A minibinder for a Bacteroidota dTTP/UTP pyrophosphatase

The binder covers an exposed β-strand and neighbouring loops on a Bacteroidota dTTP/UTP pyrophosphatase, a surface that offers backbone hydrogen bonds among both hydrophobic and polar side chains. None of these binders has been made or assayed; all structures and effects on binding are computed.

Target sequence: MLLTEKLKDTNIILASQSPRRKELLAGLGLQFSTISLNIDETFDRNEFKKEQITEYLSAKKAKAYTDIQSNDLIITSDTTVWVDDESLEKASNREEAYEMIKKLSGKRHSVYTSVTIRSLEKEVTFSDETQVTFADLTDDEIYFYIDNYKPFDKAGAYGVQEWIGYIGVDNMNGSYFNVMGLPTHKLYKELVKF

Starting binder: MDYQLYLLEDMDGKIQKFKIQVDGGPYVDLLTGSEAELRAAAALAAKHLEEYMRKIERDAEKMASSPRQRAIVRRLMRRFRVLVEAAAAQ

Predicted complex (target, then binder):
Amino acid sequence: MLLTEKLKDTNIILASQSPRRKELLAGLGLQFSTISLNIDETFDRNEFKKEQITEYLSAKKAKAYTDIQSNDLIITSDTTVWVDDESLEKASNREEAYEMIKKLSGKRHSVYTSVTIRSLEKEVTFSDETQVTFADLTDDEIYFYIDNYKPFDKAGAYGVQEWIGYIGVDNMNGSYFNVMGLPTHKLYKELVKF
Amino acid sequence: MDYQLYLLEDMDGKIQKFKIQVDGGPYVDLLTGSEAELRAAAALAAKHLEEYMRKIERDAEKMASSPRQRAIVRRLMRRFRVLVEAAAAQ
């Protein structure tokens, strides 16, 4: 049975403002609404590591929609970049973005994305990890990327689908789409069995 | 004091629902809610007039995906604020 047939009577709601997540979910052939929620996305950095961060936040987002109806299926997601035993979230300015990208330059890092699927009756949270190795990046390359792509809406201050991914990713072990912000292969499987 | 706010858009970005819940009350759609529903929500919000409304207005503006939608959101929030102020005067 194809997923679209299984979900034909389901009101799918994506709780994300990310254009990338909208594009990725649409790529599964699904029709959906998007929802914006006023959520506190802070977390205790001493308590949560790696996928624990993204699992916590995706579940928190899913629970924040208390107006859920009987045919609703909410999908939430959260992404973090993990390097040298710390998370890199969104950079607030050019200097922070530079420092984040510089930290990733010439190293392997992990991208964790977690997804929560919730209906009135059921809630499932799952995660995916992709290991990404950056080439050595020059300061000129880093500043060119930041100044032209303004990656302030992205964990780790980069989008793999942008110019930096074209010139600077030496190796990737895992899902490309997970790095973009949605592990579509796992999401598809979880939706089929949901 | 707590509130929840959400904006629901279809795939073309058209606003379908714009709802607020104040202090555990019912969700009220600022787009299509009746005057009675809006006044009830405003009465709850009136208890915390300036700080509460400022926070709600900031959160609501962040939800709009385009300048056109932001203008719609501002008009809806202005209407709601008028009702909150009227409720607070009572």

The binder's first strand pairs with target residues Thr34 to Asn38, and its second helix lies against Ser36, Leu37 and Asn38 of that stretch. Each mutant is compared with the baseline, the best design so far. Substituted residues belong to the binder, and their contact partners to the target.

Mutant 1. Leu8→Tyr + Lys62→Gly. Leu8, in the first strand, rests against Ile13, Ser33 and Ile35, while Lys62, in the second helix, grazes Gln17. The pair is expected to reduce affinity. No reliable binding geometry emerges; tyrosine may be too bulky, or glycine may loosen the helix.

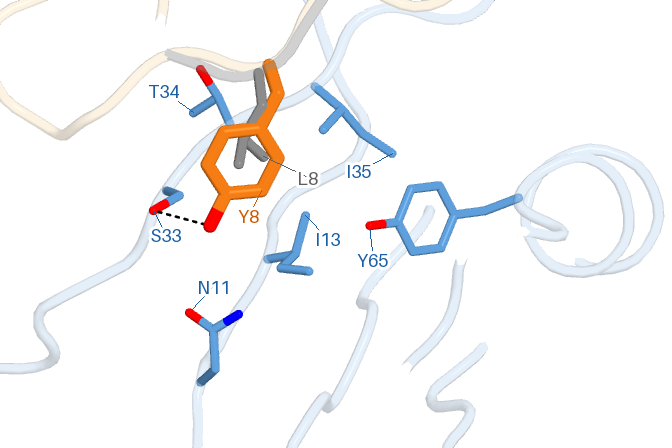
Leu8→Tyr (old side chain gray, new orange) beside target residues (blue) including Ile13, Ser33 and Ile35. In every panel, a dashed line is a polar contact in that particular model; the text counts only contacts that most of the models share.

Mutant 2. Lys55→Gln + Glu61→Asp. Both sit in the second helix without steady target contact. A large gain in affinity is expected, and both enter the baseline. The new residues also lack steady contacts, but binder Asp59 gains a hydrogen bond to Asn38, suggesting an indirect effect on the helix's seating.

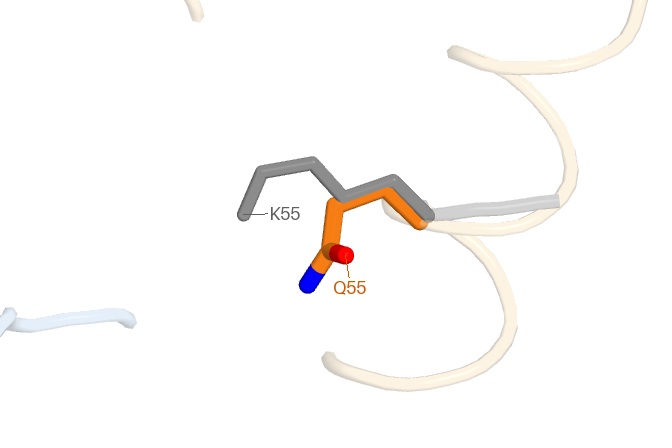
Lys55→Gln, with no target residue close enough to show.

Mutant 3. Glu9→Asp + Met63→Ala. Glu9 pairs with the Thr34 backbone; Met63, in the second helix, covers Ser36, Leu37 and Asn38. Affinity is expected to fall. Asp9 adds a hydrogen bond to Thr34, but Ala63 makes only a backbone bond to Gln17, and binder Leu5 loses its pairing with Asn38. Lost packing may outweigh the new bonds.

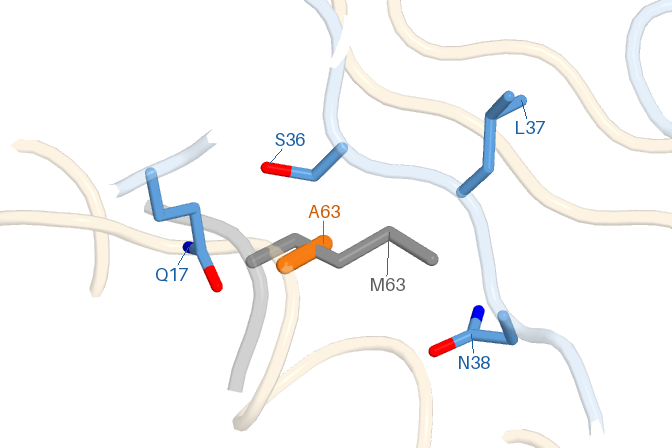
Met63→Ala with target Gln17, Ser36, Leu37 and Asn38.

Mutant 4. Met1→Gly + Met11→Gln. Met1 has no lasting contact, whereas loop residue Met11 lies against Gln31 and Phe32. The combination is expected to enhance affinity and is carried forward. Gln11 touches only Gln31, so added contact is not the explanation; a polar residue may suit this loop better.

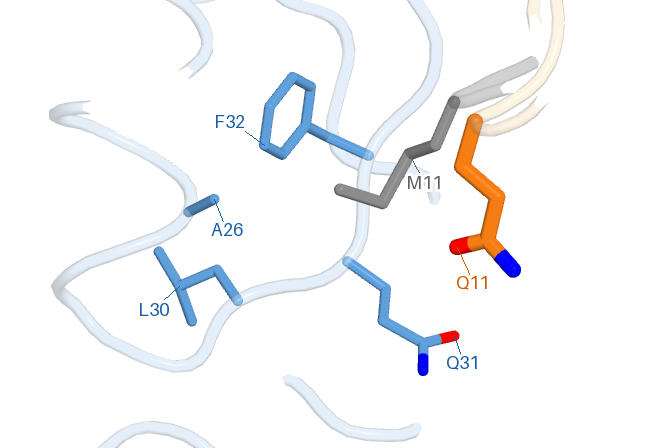
Met11→Gln near target Gln31 and Phe32.

Mutant 5. Leu5→Ser + Tyr27→Ile. Leu5 pairs with Asn38, and loop residue Tyr27 hydrogen-bonds to Thr66 and leans on Asp67. Expected affinity drops sharply. Both replacements merely brush the target, and binder Met63 loses its packing against Leu37 and Asn38. Two anchoring points appear to loosen together.

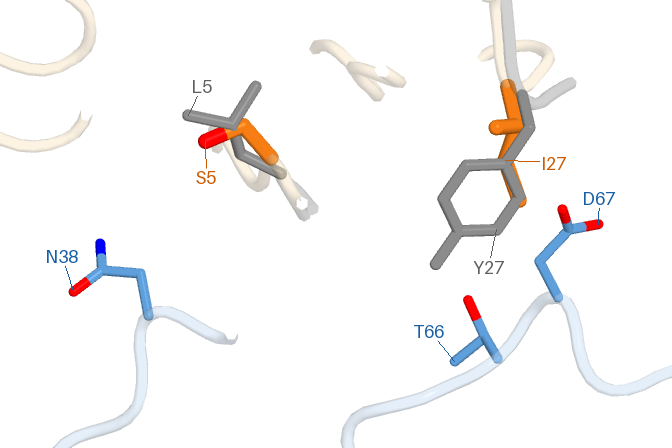
Leu5→Ser + Tyr27→Ile with target Asn38, Thr66 and Asp67.

Mutant 6. Leu8→Phe + Glu9→Asp. Leu8 meets Ile13, Ser33 and Ile35; Glu9 pairs with Thr34 and, in this baseline, hydrogen-bonds to Gln17. These substitutions are expected to reduce affinity greatly. The binder cannot be placed with confidence. Crowding by a ring at position 8 would also fit mutant 1, though neither mutant isolates it.

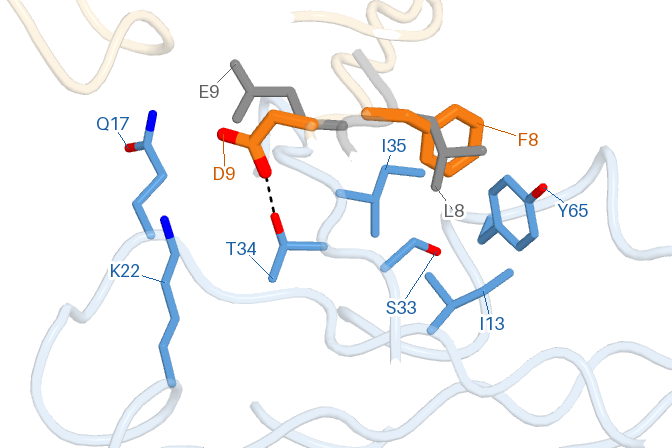
Leu8→Phe + Glu9→Asp near target Ile13, Gln17, Thr34 and Ile35.

Mutant 7. Leu7→Asn + Tyr27→Asn. Leu7 pairs with the Ser36 backbone, and Tyr27 engages Thr66 and Asp67. Much lower affinity is expected. Both asparagines preserve those contacts, yet binder Leu5 loses its Asn38 pairing and binder Tyr6 trades Asp67 for Leu37 and Ala64. Asparagine, a poor strand former, may distort the strand at position 7.

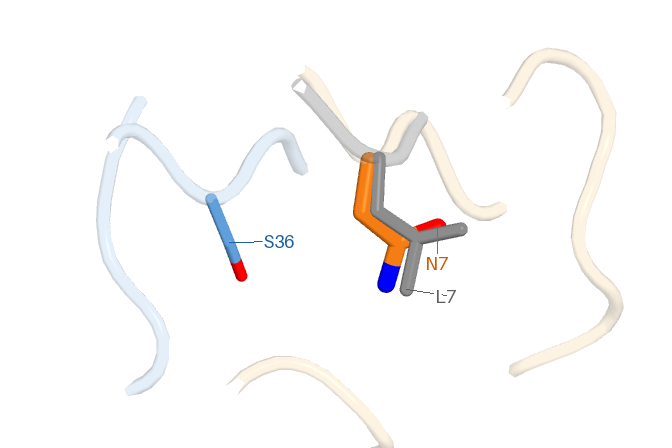
Leu7→Asn beside target Ser36.

Mutant 8. Asp10→Glu + Tyr27→Arg. Asp10, ending the first strand, lightly touches Phe32 and Ser33; Tyr27 meets Thr66 and Asp67. The expected result is a large loss of affinity. Although arginine could in principle pair with Asp67, no dependable complex is predicted, leaving no contacts to explain the loss.

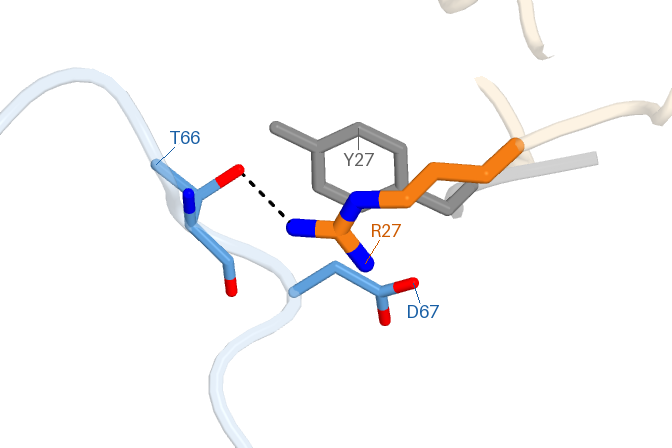
Tyr27→Arg with target Thr66 and Asp67.

Mutant 9. Tyr6→Phe + Leu7→Phe. Tyr6 nestles against Ile35, Tyr65 and Asp67, hydrogen-bonding to the last, while Leu7 pairs with Ser36. Affinity is expected to decline steeply. The binder's placement becomes uncertain. Removing the tyrosine hydroxyl is a plausible cause, but so is added bulk at position 7.

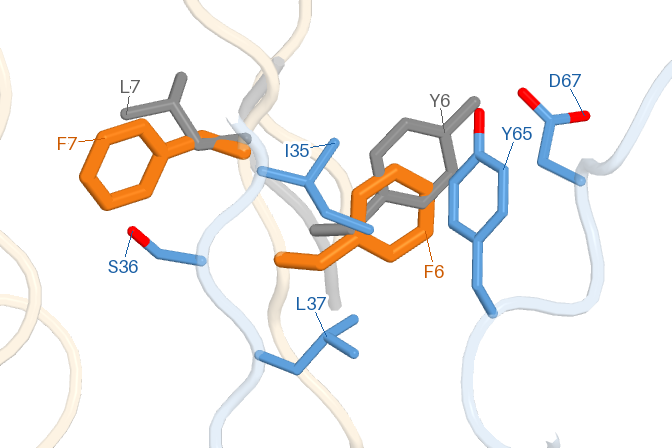
Tyr6→Phe + Leu7→Phe near target Ile35, Ser36, Tyr65 and Asp67.

Mutant 10. Gln11→Met + Met63→Leu. Gln11 touches Gln31, and Met63 spans Ser36 to Asn38. Together the changes are expected to reduce affinity. Met11 regains Phe32, Leu63 keeps methionine's packing partners, and binder Glu9 forms a salt bridge with Lys22. However, binder Leu5 loses its bonds to Asn38 and binder Leu8 leaves Ile13, suggesting a less well seated strand.

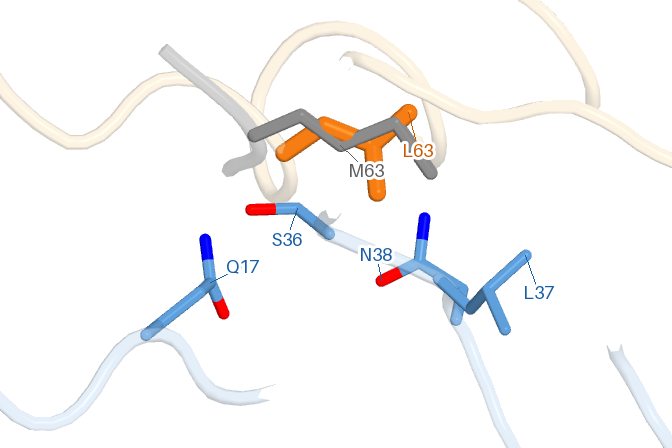
Met63→Leu with target Gln17, Ser36, Leu37 and Asn38.

Mutant 11. Leu7→Met + Tyr27→Asn. Leu7 pairs with Ser36; Tyr27 contacts Thr66 and Asp67. Expected affinity is essentially unchanged, and the baseline stands. Met7 retains the pairing and Asn27 the Thr66 hydrogen bond. Mutant 7 differs only at position 7, so methionine serves far better there than asparagine, probably by supporting the strand.

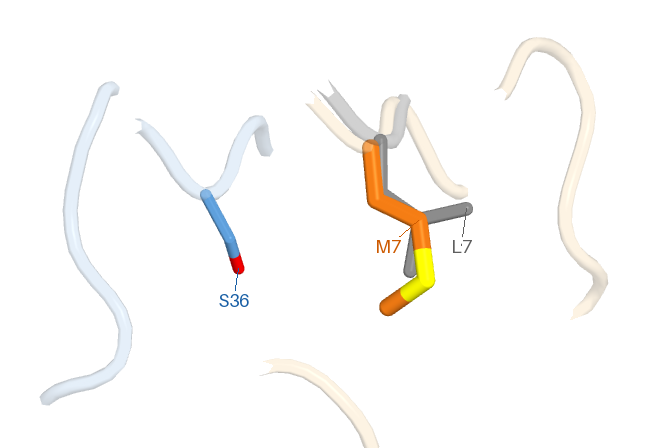
Leu7→Met beside target Ser36.

Mutant 12. Glu9→Ile. Glu9 hydrogen-bonds to Gln17 and pairs with Thr34. This single substitution is expected to reduce affinity. Isoleucine maintains the backbone pairing but loses the Gln17 bond, which suggests that these surroundings prefer a polar side chain.

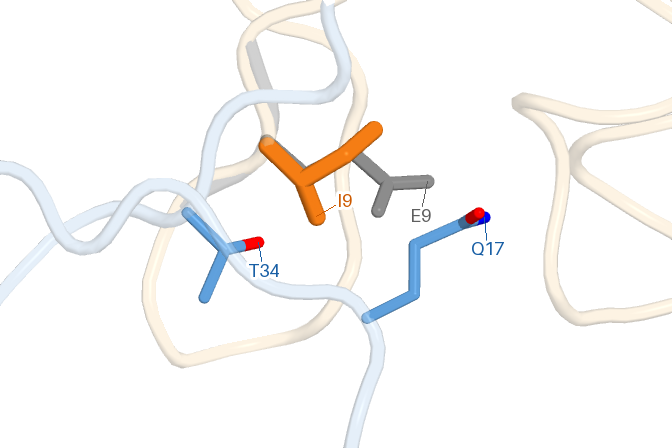
Glu9→Ile with target Gln17 and Thr34.

Mutant 13. Gln11→Met. Gln11 rests against Gln31. Restoring methionine is expected to lower affinity, even though it adds contact with Phe32. This isolates a benefit of glutamine in mutant 4. The contacts do not explain it; glutamine may simply tolerate solvent better.

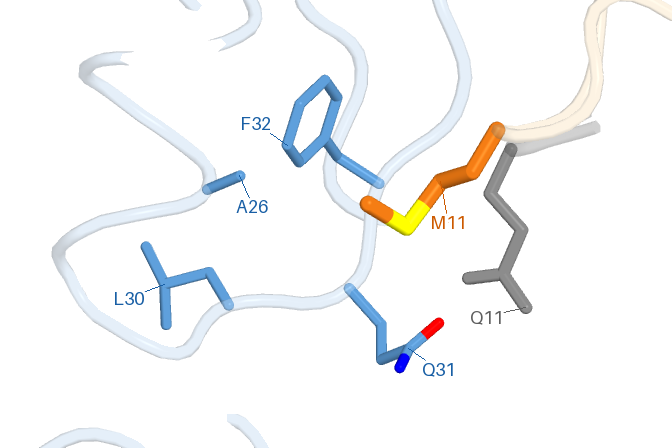
Gln11→Met near target Gln31 and Phe32.

Mutant 14. Leu7→Ile + Tyr27→Ala. Leu7 pairs with Ser36, while Tyr27 reaches Thr66 and Asp67. A large reduction in affinity is expected. Ile7 keeps the pairing and binder Lys17 gains a salt bridge to Asp67, but Ala27 has no steady contact. Losing the hold on Thr66 is a likely cause, although Ile7 may contribute.

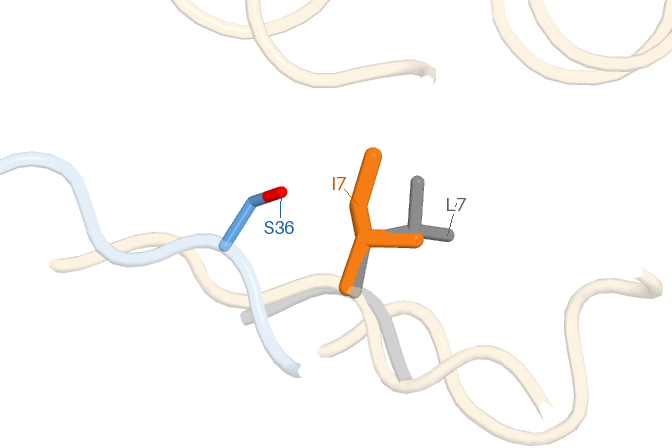
Leu7→Ile beside target Ser36.

Mutant 15. Asp59→Leu + Met63→Gln. From the second helix, Asp59 hydrogen-bonds to Asn38 and Met63 covers Ser36 to Asn38. The pair is expected to reduce affinity severely. Leu59 touches Asn38 without bonding; Gln63 bonds to Gln17 and Ser36 but leaves Leu37 and Asn38. Binder Leu5 also loses its pairing. Swapping polar and hydrophobic roles apparently mismatches this surface.

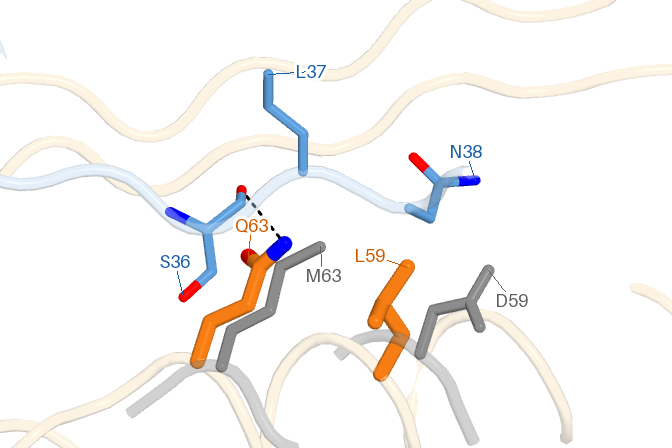
Asp59→Leu + Met63→Gln with target Ser36, Leu37 and Asn38.

Mutant 16. Leu49→Ser. Leu49 lies in a loop with no steady target contact. The substitution is expected to enhance affinity and joins the baseline. Ser49 likewise makes no steady contact, so any benefit is presumably indirect, perhaps through the loop's shape or solvation.

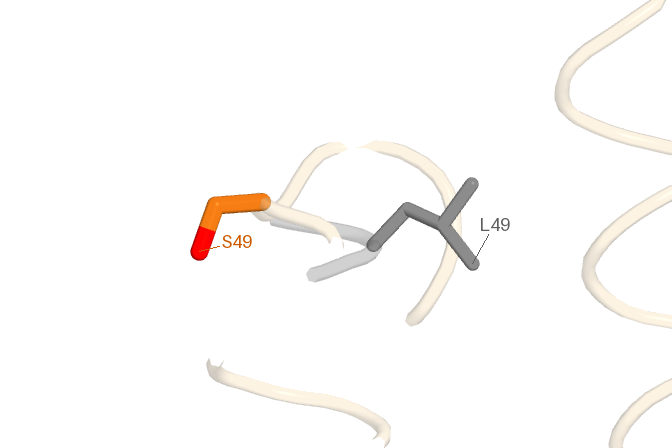
Leu49→Ser, with no target residue close enough to show.

The best design is mutant 16, carrying Met1→Gly + Met11→Gln + Leu49→Ser + Lys55→Gln + Glu61→Asp. Its interface is confidently modelled, and its predicted affinity is far above that of the starting binder.

Final binder: GDYQLYLLEDQDGKIQKFKIQVDGGPYVDLLTGSEAELRAAAALAAKHSEEYMRQIERDADKMASSPRQRAIVRRLMRRFRVLVEAAAAQ

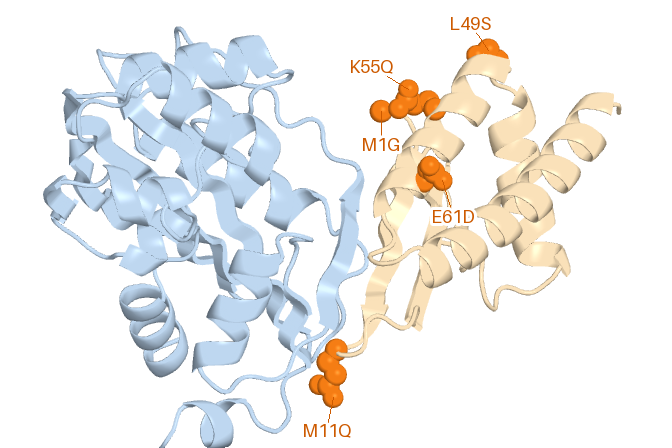
The final complex, with the target pale blue, the binder pale orange and the substituted side chains as orange spheres.

For this target, the predictions favor a strand whose residues 5, 7 and 9 pair with the backbone of target Asn38, Ser36 and Thr34. They favor leucine or perhaps methionine at 7, and glutamate over isoleucine at 9, although its Gln17 bond is absent from the final model. Binder Tyr6 and Leu8 cover the hydrophobic patch around target Ile35, while binder Tyr6, Lys19 and Tyr27 hold target Thr66 and Asp67 through polar contacts; asparagine can keep the hydrogen bond at 27. The helix supplies a hydrogen-bonding Asp59 and a long, hydrophobic Met63.

The predictions also favor polar residues at binder loop positions 11 and 49, and every gain leaves the central contact residues unchanged. They disfavor asparagine at 7 and, on the evidence of paired substitutions only, serine at 5, phenylalanine at 6 and 7, rings at 8, isoleucine, alanine or arginine at 27, and replacement of Asp59 or Met63.